A phenylalanine sits beside a proline in a glycine-rich loop of the target, a DUF4893 domain-containing protein from Alphaproteobacteria. The binder is a 73-residue miniprotein with three strands and a helix.

Target sequence: MRRPAALAAALFLFAAPALADEAPANGWQAQVTAHDRDRLERYEDAVTKGMMESRVAGEEHGTYNELVSIMEGETVAADPERLKGDWNCRTIKAGGPFAGFVVYGWFRCEVVERDGRLFFEKRTGSQRQSGFLYERDEKSWVLLAAPNEGHSGPIRAYSGPEGGVTDPQMIDQPAIVSLLEDGRARAVFPWPELESTFNVLEMTRRK

Starting binder: MIPVLVYRADPNGDGTFTPTLIARVLIPVDDDDDDDDSDDRRQRIRDIVRDLLGIPDDDPGIIIRILDPNDDY

In silico complex, binder last:
């Protein structure tokens, strides 16, 4: 009598399951596009290059030392309760093909809890960025954000792992987010493609 | 003067693009425009740049980036 199948049940080789099935542990690796993973992996190169490229223009603007203080500020533990809440925020664009330095005005940003995870929103101004925050290490998060332009309309969601760049004018905005010892936060957007070498969103607590 | 960067977005065949800078232009600020809606001001700058460079209004391969520090970015 032939007995198939007793050996088939012995194949519990789960030694290397797909990391996507373990998404709660990593979160952002399961959600990030290949393009944005590459940009995030080159984060330190973007910061190094952008700081060098922006120095002359930043000194002429008179605020290069403010960019230095943001980027060289001591980071602290990534405490989600300290990141939640209302922030004043401004964008600084550093570097690029023409060694630019641009400092924008202050706007309102907010970090809320949504679906059991922190969610970042820049909801004022003509340009909006929003997306989920994911633990990266003990001192940082990954922000996977999508840009939204205009005064109204639905918020565009981050492209996700099956998405890609289909509109070069509306590229997703991955960032590394940190809390600083002095009570500020920063979101650093490496390789934003066109405008600069990196952007930083400086965040200061309201009152 | 407001710097404006103009790129051609060349597809790579995998859903990503390679931007090539094709122009940088400086657009003067009009004092009469200081009270305009930021979106309207940006659109006028794009229109000026397209006209200056002979670029069709809806060319999907052209990216125009405006580095206006007074934008409500």

All structures here are modelled, and every effect on binding is a prediction drawn from those modelled interfaces, not a measurement. Each mutant is made from, and compared with, the best sequence so far, called the working design. At the outset this is the starting binder, which the model cannot place on the target with confidence.

The first mutant, Y7F+L21Y, removes a hydroxyl from the binder's first strand and adds an aromatic ring to its second. Neither original residue has a known partner. By the model, the mutant is about as likely to bind as the working design. Its placement remains uncertain, and neither mutation is kept.

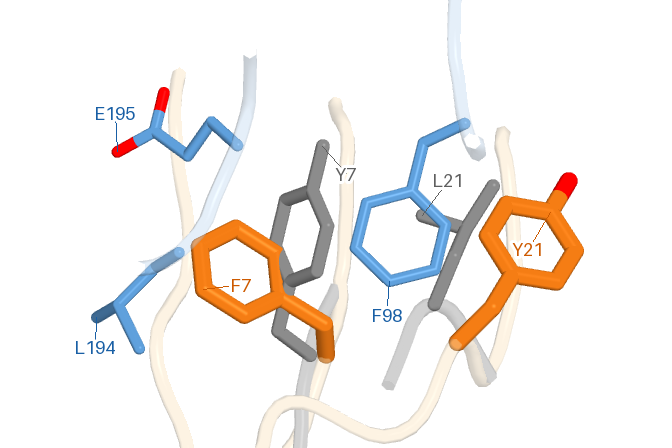
Y7F+L21Y near target F98, L194 and E195, with the old binder laid onto the new pose; old side chains are gray, new ones orange and target residues blue. Here and below, any dashes link polar atoms that lie close in one sampled model; the description keeps to bonds found in a majority of the models.

D72S replaces an aspartate in the binder's C-terminal loop, also without assignable contacts, with a small neutral residue. Expected binding is essentially unchanged. S72 forms a backbone-to-backbone hydrogen bond with target S126, but this brings no evident advantage, and the aspartate stays.

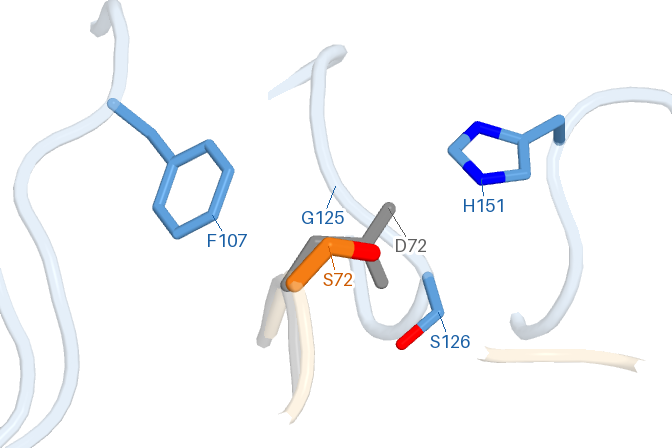
D72S with target F107, G125, S126 and H151.

R24L exchanges a long, positive side chain on the second strand for a hydrophobic one. The arginine has no established contact to give up. The mutant is expected to be neither a stronger nor a weaker binder, and it still has no definite position on the target. It is set aside.

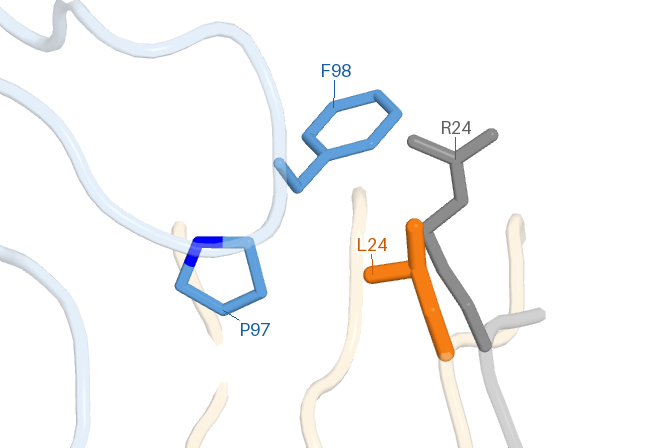
R24L with target P97 and F98.

L5M+D37N puts a more flexible side chain on the first strand and removes a charge from the binder's acidic loop. What L5 and D37 touch is unknown. This mutant is less likely to bind, by the model, and is discarded. With no reliable pose before or after, contacts cannot explain the decline or assign it to either mutation.

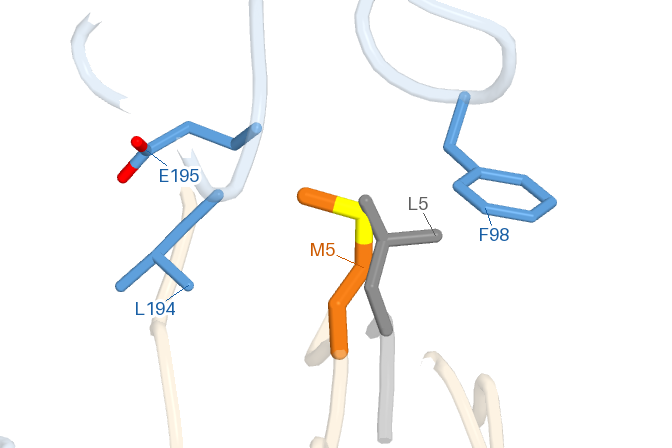
L5M with target F98, L194 and E195.

L5H+R42Q makes the same strand position polar and removes a positive charge from the helix, again at residues with no defined partners. The predicted chance of binding stays about level. Q42 hydrogen-bonds to the backbone of target G125, while H5 finds no lasting contact. The pair is not carried forward.

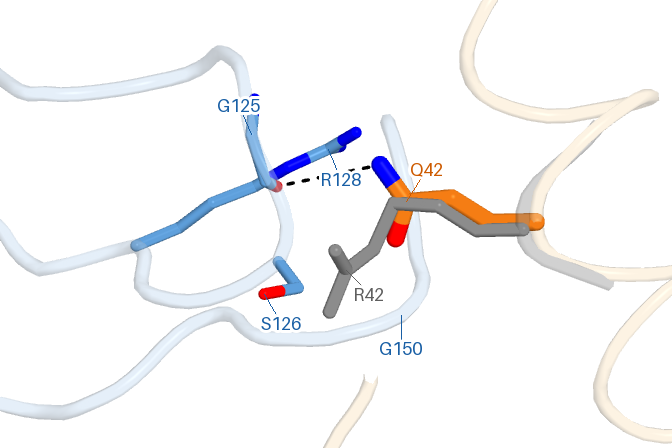
R42Q with target G125, S126, R128 and G150, the old binder laid onto the new pose.

L21I moves the branch point of a second-strand side chain whose contacts are still unresolved. The model finds the mutant about as likely to bind as before. Like tyrosine at this position, isoleucine leaves the binder without a dependable pose, and L21 remains.

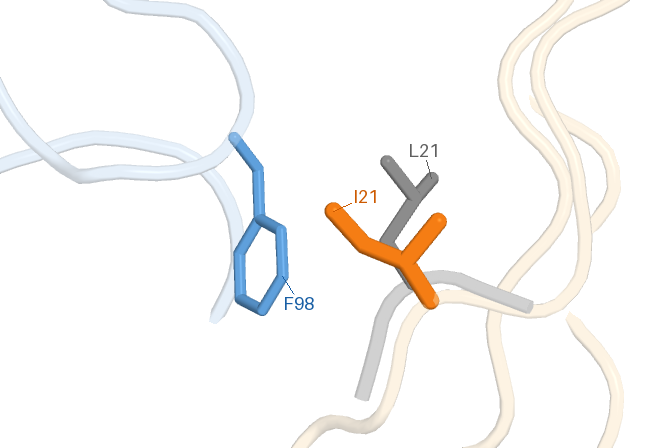
L21I with target F98, the old binder laid onto the new pose.

D72A cuts the tail aspartate, still without a known partner, back to a methyl group. Expected binding strength hardly moves. A72 only grazes target F107, and the mutation is not kept. So far, the model is indifferent among aspartate, serine and alanine here.

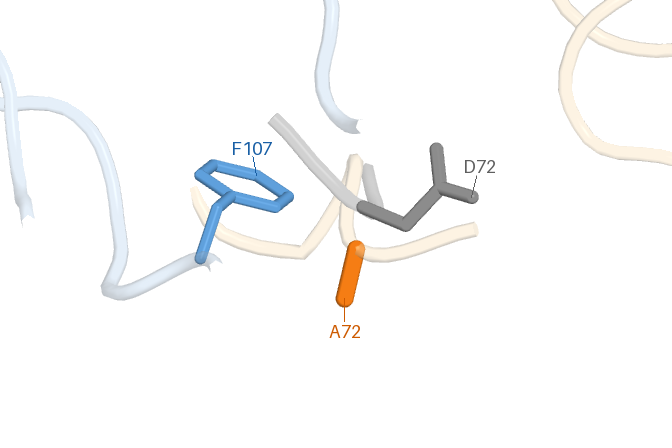
D72A with target F107, the old binder laid onto the new pose.

P19Y replaces a proline in the second strand, with no assignable target contact, by tyrosine. The mutant is far more likely to bind, by the model, and becomes the working design. Y19 packs against target P168, E193 and L194 and hydrogen-bonds to the backbone of P168.

Tyrosine suits such a spot because its ring can cover nonpolar proline and leucine surfaces while its hydroxyl can meet a polar backbone group. Removing proline also restores a backbone NH, which may help the strand pair within the binder. Either effect could contribute to fixing the binder in place.

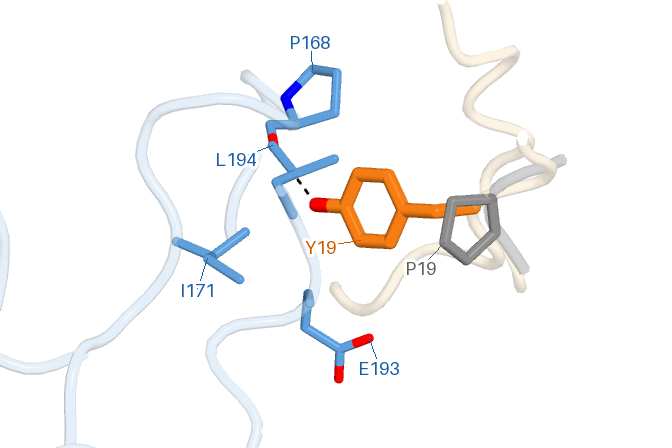
P19Y with target P168, I171, E193 and L194.

D39Y substitutes an aromatic residue for a helix aspartate that just brushes target H151. The result is expected to be a stronger binder, and it takes over as the working design. Y39 itself makes no persistent target contact. Elsewhere, binder Y7 shifts its hydrogen bond from the backbone of target E195 to that of L194, and binder D72 comes to rest against target G125. The benefit appears indirect, perhaps from relieving charge crowding after the binder's long run of aspartates.

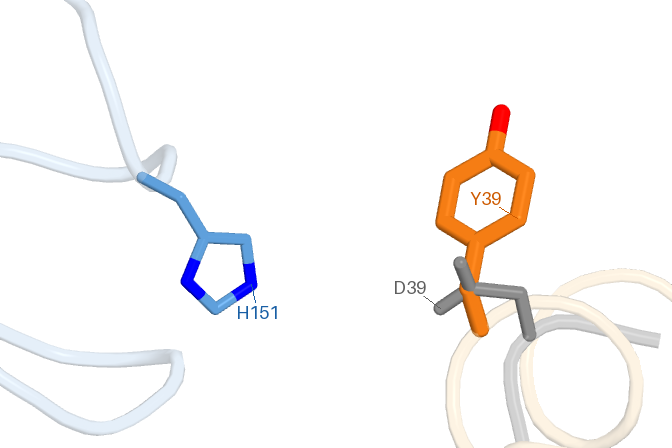
D39Y with target H151.

I2V+I62M shortens a side chain on the first strand and unbranches one on the third. Neither isoleucine is in steady contact with the target. By the model, binding becomes more likely, so both mutations enter the working design.

V2 and M62 also stay off the target, but the binder's tail rearranges. L67 now packs on target F98, P69 packs on target V102, and the backbone of D71 hydrogen-bonds to target S126. Binder D72 gives up its packing on G125 and its own backbone's bond to S126, and binder Y73 loses a hydrogen bond to target K93. Altered packing within the binder may seat the tail better, though the two mutations cannot be judged separately.

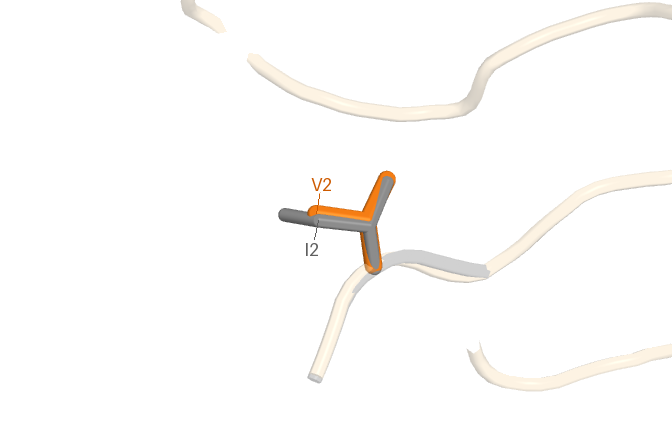
I2V, with no target residue close enough to be drawn.

L67I swaps one isomer for another just beyond the third strand, where the leucine lies against target F98 and E195. The mutant is expected to be a much weaker binder and is dropped. I67 keeps E195 but loses F98. Binder L5, L21 and P69 also lose their packing on target E195, P97 and V102, respectively. New contacts from binder D72 to target S126, and from Y73 to Y104 and K122, do not compensate. Isoleucine branches closer to the backbone than leucine, and that shape probably fails to reach the phenylalanine and unsettles the neighboring contacts.

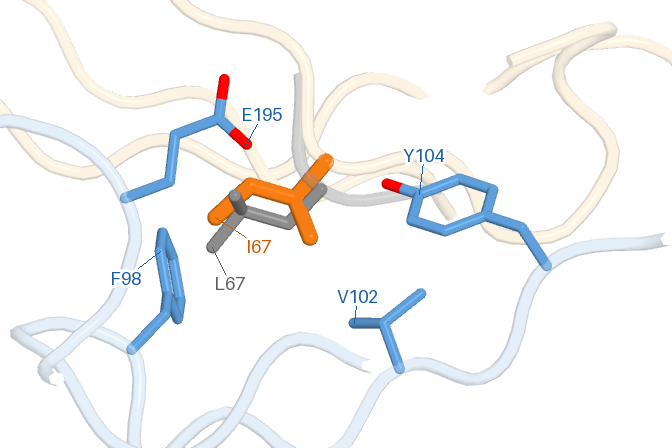
L67I with target F98, V102, Y104 and E195.

R65N+P69I alters the third strand and the tail together. Binder R65 forms a salt bridge with target E195, hydrogen-bonds to Q169 and packs along L194 and E195, though it also lies near the like charge of K93. Binder P69 rests on target V102. The model makes this mutant far less likely to bind, and both original residues stay.

N65 manages only a hydrogen bond to E195, while I69 touches V102 and adds target Y104. Binder L5 parts from target P97, I63 parts from L194, and the backbone bond from D71 to Q127 disappears. Losing arginine's reach and charge is a plausible cause, but so is losing proline's restraint on the tail.

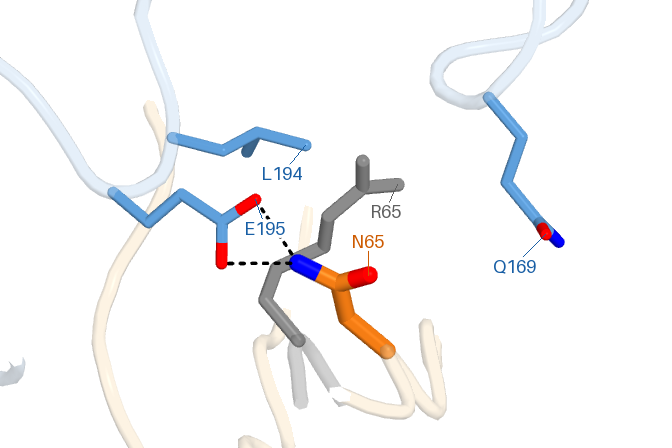
R65N with target Q169, L194 and E195.

V4D places a negative charge in the first strand, where the valine only skims target F98. A much weaker binder is expected, and the mutation is rejected. D4 has no stable target partner, and the whole pose shifts. Binder P3 leaves F98, L5 leaves E195, and Y7 loses its hydrogen bond to the L194 backbone. Binder V2 reaches F98 instead, Y19 hydrogen-bonds to target E193, and R42 forms a salt bridge with target E149. Valine favors strands and aspartate does not, so V4 probably matters by supporting the strand that presents P3, L5 and Y7.

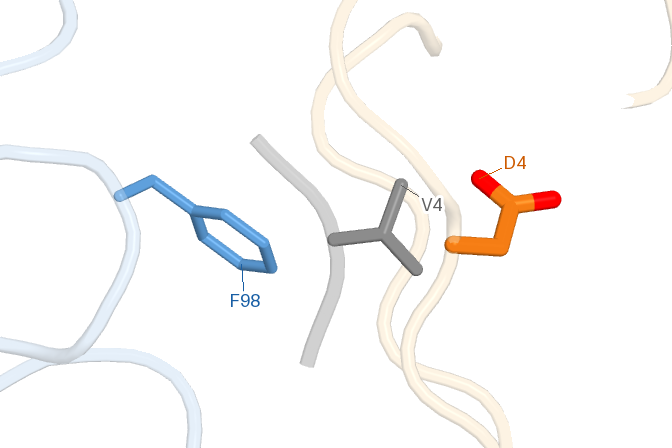
V4D with target F98.

D71N neutralizes a tail residue whose backbone hydrogen-bonds to target S126 and Q127. The mutant is less likely to bind, by the model, so D71 is retained. N71 makes the same backbone bonds, and the contacts therefore offer no explanation. A longer-range effect of the charge is possible.

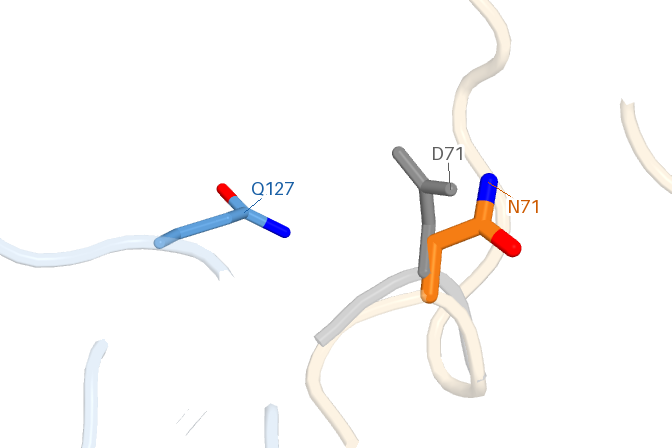
D71N with target Q127.

D72S is now made in the current working design. Here the aspartate forms a salt bridge with target K122, hydrogen-bonds to the backbone of S126 and Q127, and packs against Y104, F107 and Q127. The mutant is expected to bind more weakly and is not adopted.

S72 barely reaches target F107 and G125. Binder D71 loses its backbone bonds to S126 and Q127, and L67 loses F98. The carboxylate seems to anchor the tail, a job for which serine lacks the length and charge. Serine and alanine were probably harmless earlier because the binder had no settled interface to lose.

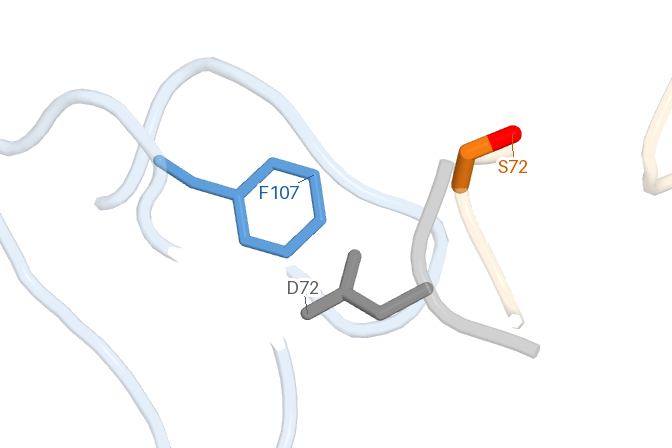
D72S with target F107, the old binder laid onto the new pose.

P3F puts a large aromatic ring in place of the first-strand proline that packs on target F98. By the model, the mutant is far less likely to bind, and the proline stays. F3 makes only glancing contact with F98. Binder L5 loses target P97, and the more distant binder F17 loses V165 and I171, although D72 gains a backbone hydrogen bond to S126. The compact, rigid proline apparently fits against F98 in a way that a second phenylalanine cannot.

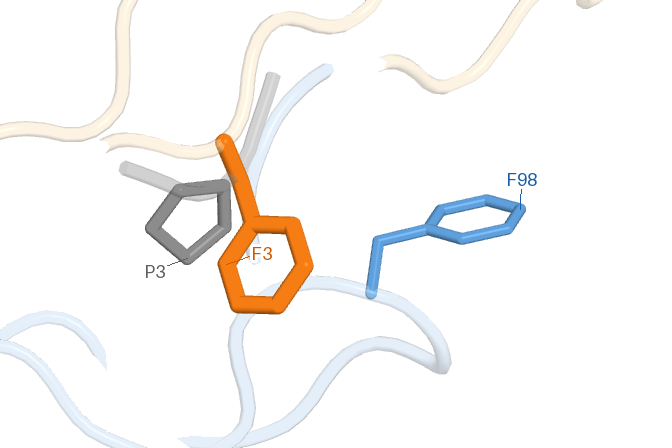
P3F with target F98.

The best design overall is thus I2V+P19Y+D39Y+I62M. It is expected to be a far stronger binder than the starting sequence, and its interface is modelled with confidence.

Final binder: MVPVLVYRADPNGDGTFTYTLIARVLIPVDDDDDDDDSYDRRQRIRDIVRDLLGIPDDDPGMIIRILDPNDDY

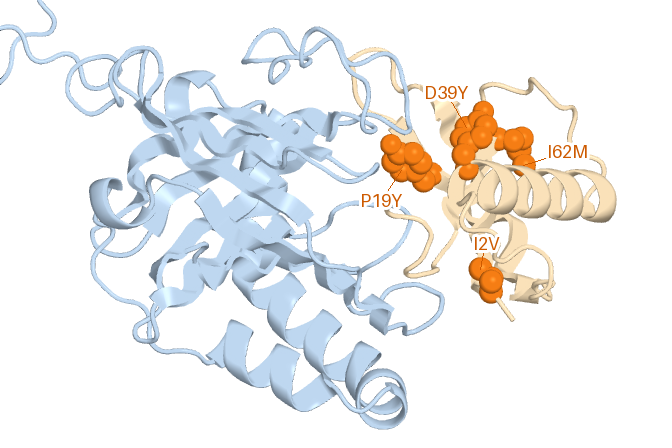
The final complex, with the target pale blue, the binder pale orange and the side chains that differ from the start as orange spheres.

Against this target, the predictions favor a binder that covers two nonpolar patches and secures its tail beside them. At target P168 and L194, they favor tyrosine at binder position 19, combining ring packing with a backbone hydrogen bond, with Y7, A9, F17 and I63 completing the cover. Target P97 and F98 are met by binder P3, L5, L21, R24, L26 and L67. Shape appears decisive there, with proline preferred over phenylalanine at 3 and leucine over isoleucine at 67.

Among the polar contacts, the predictions favor aspartate at binder position 72, facing target K122 and the S126 and Q127 backbone, and aspartate over asparagine at 71. Binder R65, paired with target E195, and P69, on target V102, are best retained, although they were only tested together. Away from direct contact, Y39 and the V2 and M62 pair are favored. The changes to avoid are a negative charge at position 4, added bulk at 3, branching near the backbone at 67 and loss of either tail carboxylate at 71 or 72.